Nanobody replacements against the Intestinimonas Gp6-like head-tail connector protein

The site on this Gp6-like head-tail connector protein from Intestinimonas asks a binder to cover nonpolar surface while accommodating the charges around it. The target's Tyr14, Ile54, Leu57, Pro80 and Val81 offer packing, its Glu13, Asp51, Asp62 and Asp65 are acidic, and its Arg16 is basic. All structures and binding outcomes here come from computational prediction, and none is measured in an assay.

Target sequence: MKLSEILVSDVAEYVREEGDEPLLPHILDAARRYVLDYTGLSAEEADGHADLSIAALAVCADLYDRRTTAITGTIIAENPVVAQILGAHAVNLL

Starting nanobody (VHH): EVQLVESGGGLVQAGGSLRLSCVASGISLSRSIIAWYRQPPGNERDWVATIYRAMKLYADSVKGRFTVSRDNAKNTLYLQMNSLEPEDTATYYCWDGRRRIWGQGTLVTVSS

Folding the sequences together gives this model.
Amino acid sequence: MKLSEILVSDVAEYVREEGDEPLLPHILDAARRYVLDYTGLSAEEADGHADLSIAALAVCADLYDRRTTAITGTIIAENPVVAQILGAHAVNLL
Amino acid sequence: EVQLVESGGGLVQAGGSLRLSCVASGISLSRSIIAWYRQPPGNERDWVATIYRAMKLYADSVKGRFTVSRDNAKNTLYLQMNSLEPEDTATYYCWDGRRRIWGQGTLVTVSS
Repeated sequence: MKLSEILVSDVAEYVREEGDEPLLPHILDAARRYVLDYTGLSAEEADGHADLSIAALAVCADLYDRRTTAITGTIIAENPVVAQILGAHAVNLL
Repeated sequence: EVQLVESGGGLVQAGGSLRLSCVASGISLSRSIIAWYRQPPGNERDWVATIYRAMKLYADSVKGRFTVSRDNAKNTLYLQMNSLEPEDTATYYCWDGRRRIWGQGTLVTVSS
């Protein structure tokens, strides 16, 4: 699954949202932006790495649990899968 | 209450194989990002493998030797470990990404 191909329904399934949560589209947008900003990749480049879709879903779950689109600096510290995947793709190493 | 319980660890000679299990309760693994980590004695916890739907990711140190899989009917995650080396000695942990919880771990010791 490519980063750009994640559907709002994929996010709803992962977070176990059973109703219509109006924040989900915004949560997905925020998660994609975070992944791109962290890695320094363009959207086209990011779509070449299917593991980035896993990182984005994990970020979505963090944002969903907080009912927010505001990303904090704690996502990496609290989510080892996000840290592992994004760290492997960072364009500016050291 | 969500719980992860690892099992299948033990003592094995180098070159041998083991299969670890992680049984989940209170959450369906079929919809989760689930991972294996390991903590060698006296060291930090290292990532081993991740599974989400059909996607499987492996650390470079285990590629070609370890296989992650899931049995949705049993709500169980597996790690098949082949061609084991002494450096694979660690406590292996299952981690669920939806709840961000760890299991208690299962010890794998690989003797030379």

Residues are numbered sequentially along each chain, not by an antibody scheme. Replacements are always in the binder. Each mutant is built on and compared with the baseline, the best design up to that point.

1. Ser32Tyr/Ile33Met/Leu57Phe changes a CDR1 serine that hydrogen-bonds to target Arg16, an isoleucine against target Tyr14, Ile54, Ala58 and Val81, and a CDR2 leucine against target Asp51 and Ile54. The model estimates that these replacements diminish binding, so they are dropped. Tyr32 rests on target Tyr14 and Phe57 adds target Ala50, but Met33 misses target Val81 and several CDR1 contacts with target Arg16 disappear. The larger side chains may shift the loop.

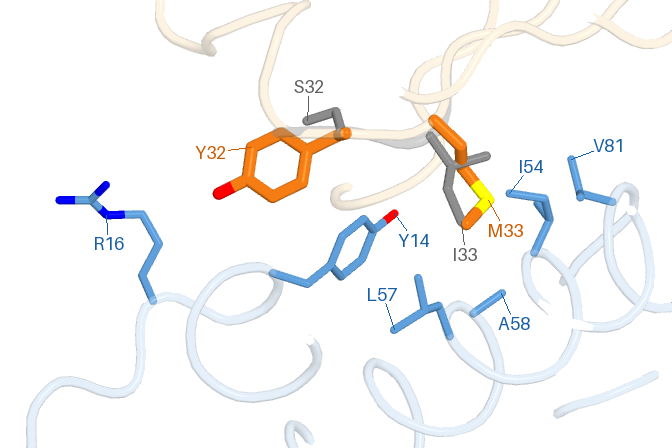
Ile33Met and Ser32Tyr near target Tyr14, Arg16, Ile54 and Val81, with old side chains gray, new ones orange and target residues blue. Only one of the repeated predictions is pictured each time, with dashes for its possible hydrogen bonds; a bond that most other predictions lack is treated as absent in the text.

2. The binder's CDR2 is altered by Tyr52Leu/Arg53Leu/Met55Leu. Tyr52 lies against target Ile54 and Leu57, Arg53 forms salt bridges with target Asp10 and Glu13, and Met55 covers target Ala50 and Ile54. The predicted grip is greatly loosened, and the baseline stays. The model cannot place this mutant reliably. Losing an aromatic ring and a charge together may be too much, though their shares cannot be separated.

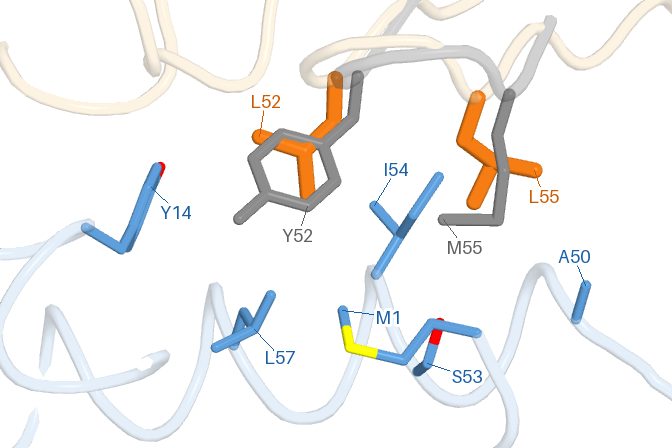
Met55Leu and Tyr52Leu beside target Ala50, Ile54 and Leu57.

3. Ser28Pro/Arg31Ile/Thr50Ser replaces two CDR1 residues with backbone hydrogen bonds to target Arg16, and a CDR2 threonine that grazes target Val81 and Gln84. Arg31 also leans on target Glu13. This mutant is predicted to bind less tightly than the baseline and is set aside. Pro28 and Ile31 touch target Arg16 without the hydrogen bonds, and Ser50 makes no lasting contact. Removing the repulsion between two arginines apparently does not offset these losses.

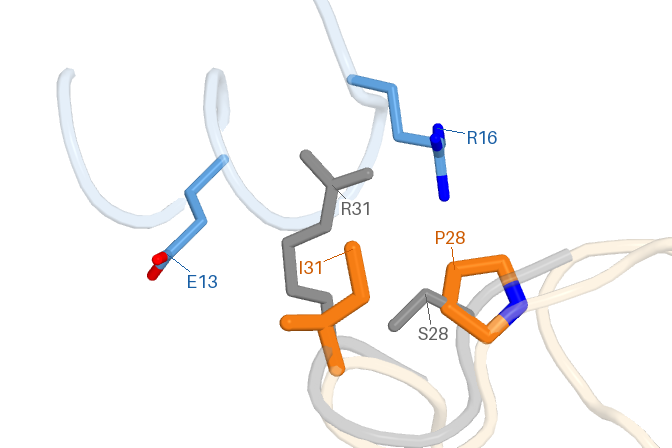
Arg31Ile and Ser28Pro with target Glu13 and Arg16.

4. Met55Asp puts a short acid in place of the CDR2 methionine covering target Ala50 and Ile54. It is predicted to be beneficial for binding and enters the baseline. Asp55 only brushes target Met1 and Ile54, so the contacts do not readily explain the gain. A carboxylate may suit this edge of the site, near the target's amino terminus, better than a nonpolar chain.

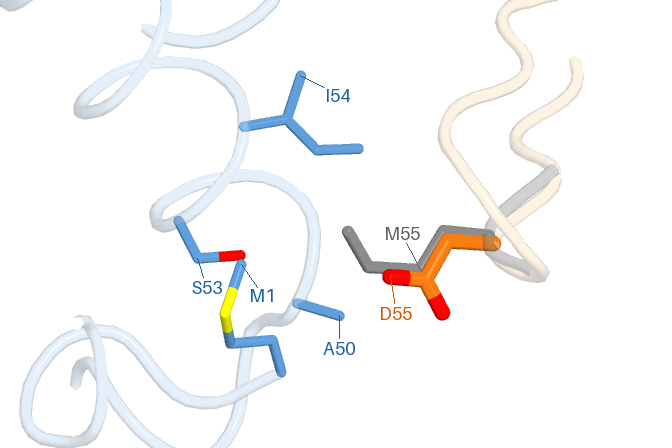
Met55Asp near target Met1, Ala50 and Ile54.

5. Ser32Gly/Arg98Pro/Arg100Lys removes the serine bonded to target Arg16 and two CDR3 arginines. Arg98 lies along target Tyr14 and Val15, hydrogen-bonds to the latter's backbone and pairs with target Asp65, while Arg100 pairs with target Asp62 and Asp65. The model estimates weaker binding, and the mutant is not kept. Lys100 retains both salt bridges and Gly32 grazes target Tyr14. Pro98 keeps only its packing on that tyrosine, making the lost polar contacts of Arg98 a likely cause.

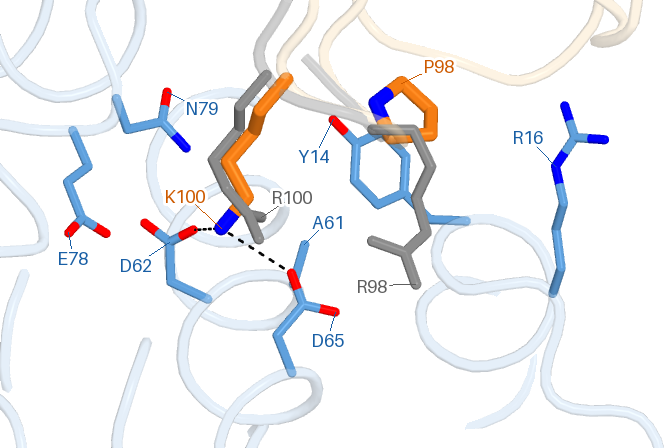
Arg98Pro and Arg100Lys among target Tyr14, Asp62 and Asp65.

6. The binder is altered by Asp55Pro/Gly97Asp/Arg100Lys. Asp55 brushes target Met1 and Ile54, CDR3 Gly97 brushes target Tyr14, and Arg100 pairs with target Asp62 and Asp65. The modelled grip stays about as it was, as does the baseline. Asp97 hydrogen-bonds to target Tyr14 and Asn79, but Pro55 loses touch with the target, Lys100 holds only target Asp62, and some neighboring contacts fade. Gains and losses plausibly cancel.

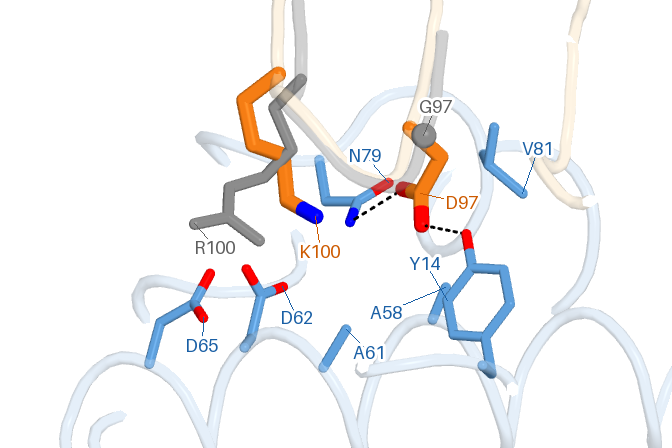
Arg100Lys and Gly97Asp near target Tyr14, Asp62, Asp65 and Asn79.

7. Ile27Leu/Ser32Lys/Leu57Asn changes two CDR1 residues, one grazing target Arg16 and one hydrogen-bonded to it, along with the leucine on target Asp51 and Ile54. The mutant is expected to bind less tightly than the baseline and is dropped. Leu27 makes no stable contact, Lys32 skims target Tyr14, and Asn57 hardly reaches the leucine's partners. A polar amide is probably a poor cover for target Ile54, and lysine may be unwelcome near target Arg16.

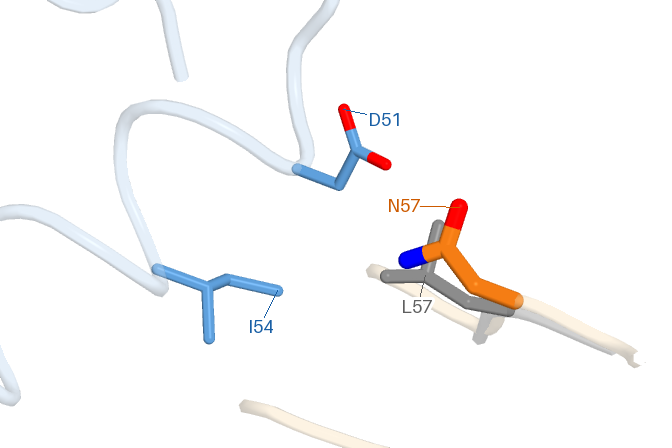
Leu57Asn beside target Asp51 and Ile54.

8. Ser28Tyr/Ala35Gly/Tyr52Met replaces the serine whose backbone bonds to target Arg16, a CDR1 alanine just touching target Val81, and the tyrosine on target Tyr14, Ile54 and Leu57. It is predicted to be highly detrimental to binding and is discarded. No dependable binding arrangement emerges. A flexible methionine may not substitute for the flat ring at 52, although the other replacements could contribute.

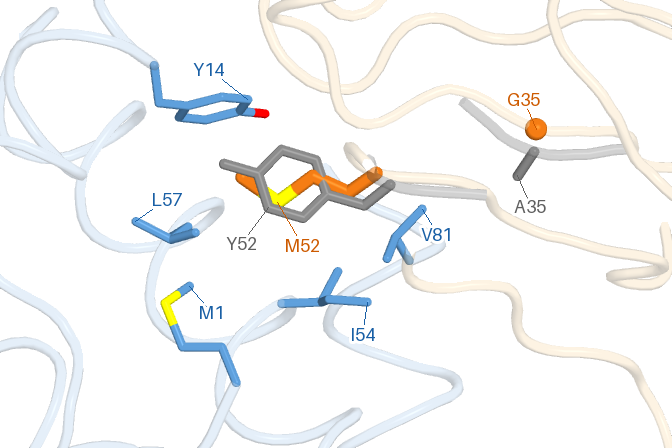
Tyr52Met and Ala35Gly with target Tyr14, Ile54, Leu57 and Val81.

9. Arg31Tyr/Ser32Arg/Tyr52Arg changes an arginine now paired with target Glu13, the serine bonded to target Arg16, and the same CDR2 tyrosine. The model estimates that binding falls sharply, so the baseline stands. The mutant's position on the target is uncertain. Arg52 would bring charge onto a nonpolar patch and Arg32 would approach target Arg16, and either could be costly.

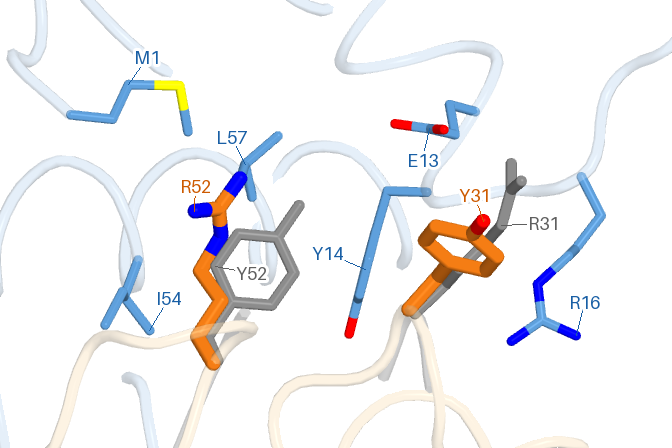
Tyr52Arg and Arg31Tyr, laid onto the earlier design's pose, near target Glu13, Arg16, Ile54 and Leu57.

10. The binder is altered by Ser28Asn/Asp55Glu/Leu57Gly. Ser28 bonds through its backbone to target Arg16, Asp55 brushes target Met1 and Ile54, and binder Leu57 covers target Asp51 and Ile54. The predicted grip loosens, and nothing is carried forward. Glu55 hydrogen-bonds to the backbone of target Met1 and rests on target Ile54, but Asn28 and Gly57 make no lasting contact. Lost packing at 57 and in CDR1 may outweigh the new bond.

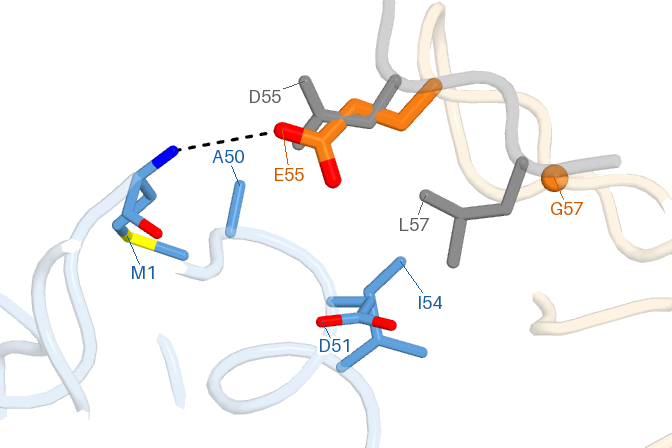
Asp55Glu and Leu57Gly near target Met1, Asp51 and Ile54.

11. Arg31Tyr/Arg53Lys/Arg99Asp replaces two arginines paired with target Glu13 and a CDR3 arginine with no regular partner. This mutant is predicted to bind more tightly than the baseline, and it becomes the new one. Tyr31 rests on target Glu13, Lys53 pairs with target Asp10 and Glu13, and Asp99 forms a salt bridge with target Arg16. The charge reversal is a plausible contributor, though it is not tested alone. The gain comes despite Ser28 and Ser32 losing their bonds to target Arg16.

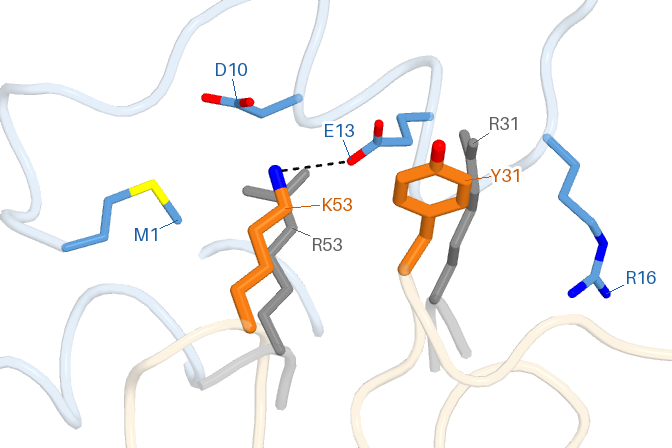
Arg31Tyr and Arg53Lys with target Asp10, Glu13 and Arg16.

12. Tyr52Leu changes only the CDR2 tyrosine, which now spans target Met1, Ile54 and Leu57. It is predicted to be strongly detrimental to binding, so tyrosine stays. Leu52 reaches just target Ile54. Nonpolar character alone seems insufficient here, and the ring's breadth probably matters, which also fits mutants 2, 8 and 9.

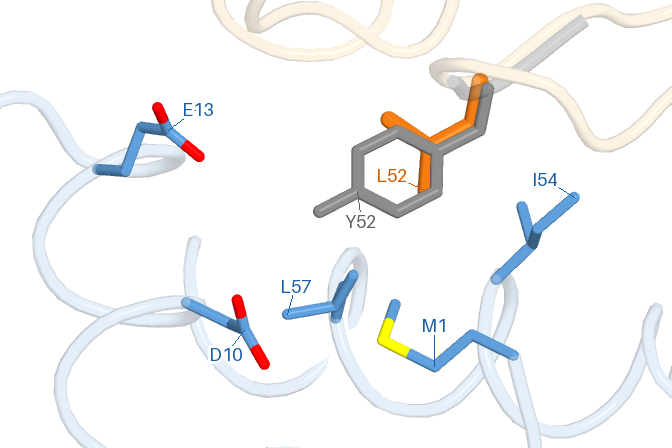
Tyr52Leu against target Met1, Ile54 and Leu57.

13. Ser32Ile/Arg98Leu/Asp99Gln replaces a serine grazing target Tyr14, the aspartate paired with target Arg16, and Arg98. That arginine hydrogen-bonds to target Tyr14 and Val15, packs against both and target Ala61, and pairs with target Asp65. The model estimates greatly diminished binding, and the mutant is dropped. Ile32 and Leu98 lie on target Tyr14, Leu98 also meets target Arg16, and Gln99 has no partner. Nonpolar contact apparently cannot replace CDR3's salt bridges and hydrogen bonds.

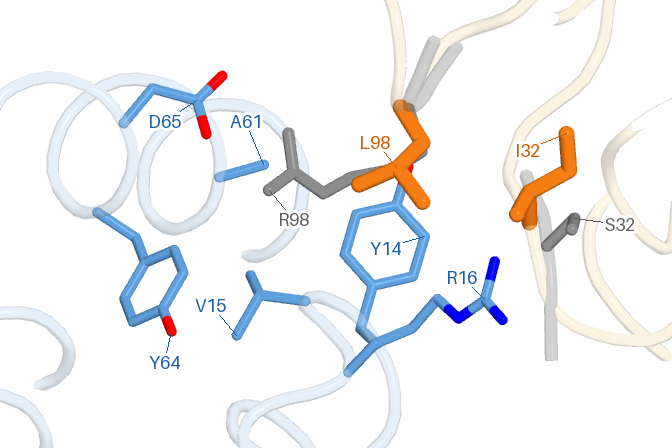
Arg98Leu and Ser32Ile near target Tyr14, Val15, Arg16 and Asp65.

14. The binder is altered by Leu57Ile/Gly97Ser/Arg100Leu. The leucine covers target Asp51 and Ile54, the glycine skims target Tyr14, and the arginine pairs with target Asp62. The computed grip is essentially unchanged, and the baseline is retained. Ile57 contacts target Asp51 and Ile85, Ser97 hydrogen-bonds to target Asn79 and touches target Val81, and Leu100 grazes target Glu78 and Asn79. The salt bridge at 100 is perhaps minor, or offset by Ser97.

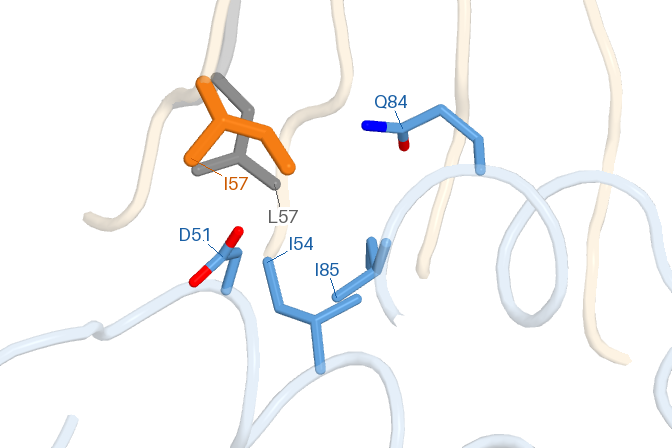
Leu57Ile among target Asp51, Ile54 and Ile85.

15. Tyr52Trp/Trp95Leu/Arg98Pro changes the tyrosine on target Met1, Ile54 and Leu57, the CDR3 tryptophan on target Pro80 and Val81, and the arginine holding target Tyr14, Val15 and Asp65. The mutant is expected to bind far less tightly than the baseline and is not kept. The model finds no trustworthy placement. With three well-connected residues changed together, the effect of tryptophan at 52 cannot be singled out.

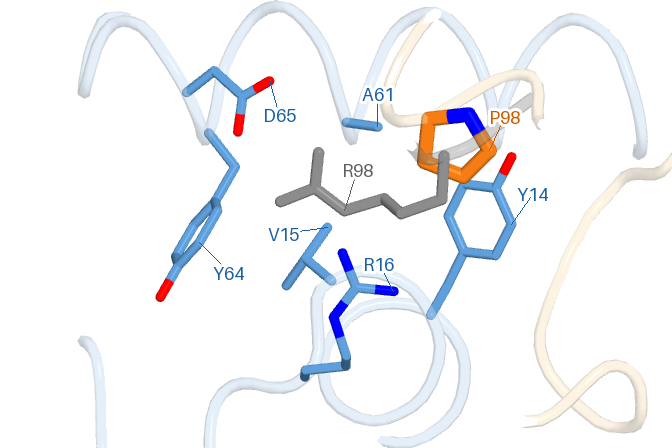
Arg98Pro beside target Tyr14, Val15 and Asp65.

16. Tyr31Lys/Gly97Ala/Arg100Lys replaces the tyrosine on target Glu13, the glycine skimming target Tyr14, and the arginine paired with target Asp62. It is predicted to be beneficial for binding and becomes the baseline. Lys31 and Lys100 keep their predecessors' partners and Ala97 packs against target Val81, although Lys53 loses target Asp10. The added methyl may fill a small gap, and lysine may suit the acidic Glu13 of the target, but neither effect is isolated.

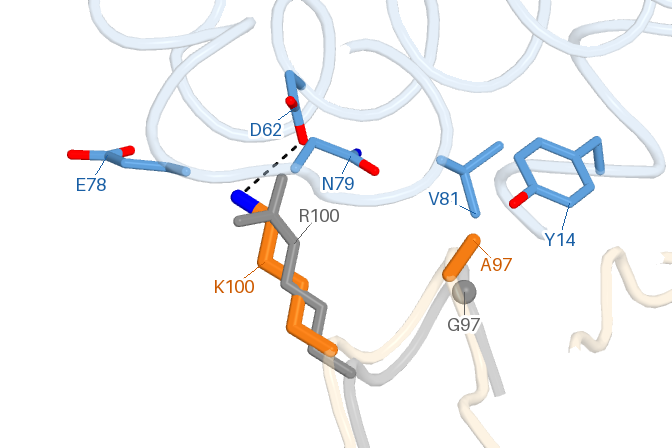
Arg100Lys and Gly97Ala near target Tyr14, Asp62 and Val81.

Mutant 16 is the best design overall, with a confidently modelled interface and much better predicted binding than the start. Its net changes are Arg31Lys/Arg53Lys/Met55Asp/Gly97Ala/Arg99Asp/Arg100Lys.

Final sequence: EVQLVESGGGLVQAGGSLRLSCVASGISLSKSIIAWYRQPPGNERDWVATIYKADKLYADSVKGRFTVSRDNAKNTLYLQMNSLEPEDTATYYCWDARDKIWGQGTLVTVSS

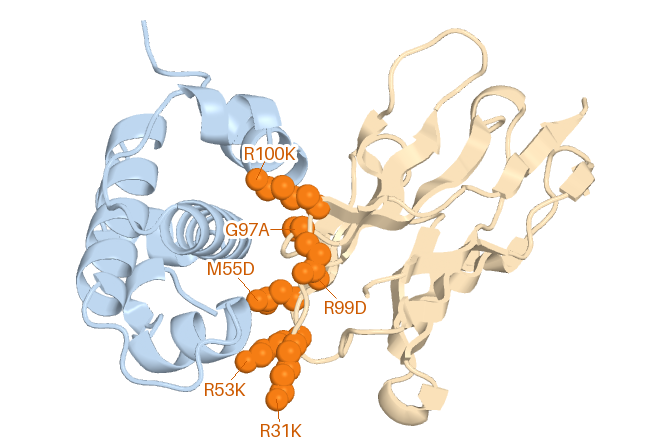
The whole final complex, with the target pale blue, the binder pale orange and side chains that differ from the start as orange spheres.

The predictions favor a binder that covers this target's nonpolar surface and meets its surrounding charges individually. The clearest requirement is binder Tyr52 over target Met1, Ile54 and Leu57. Binder Ile33 and a branched aliphatic residue at 57 extend that cover, while Trp95 and framework Tyr37 meet target Pro80, and framework Trp47 meets target Gln84. Binder Arg98 appears to be a second anchor, joining packing and hydrogen bonds at target Tyr14 and Val15 to a salt bridge with target Asp65.

Around these, the predictions favor aspartate at binder position 55 near the target's amino terminus and, on evidence from combined replacements, an acid at 99 for target Arg16, lysines at 31 and 53 near target Glu13, and alanine at 97 against target Val81. Position 100 is more forgiving, with lysine serving target Asp62. The changes to avoid are replacing Tyr52, making 98 nonpolar and, less certainly, replacing Ser32 or putting a small or polar residue at 57.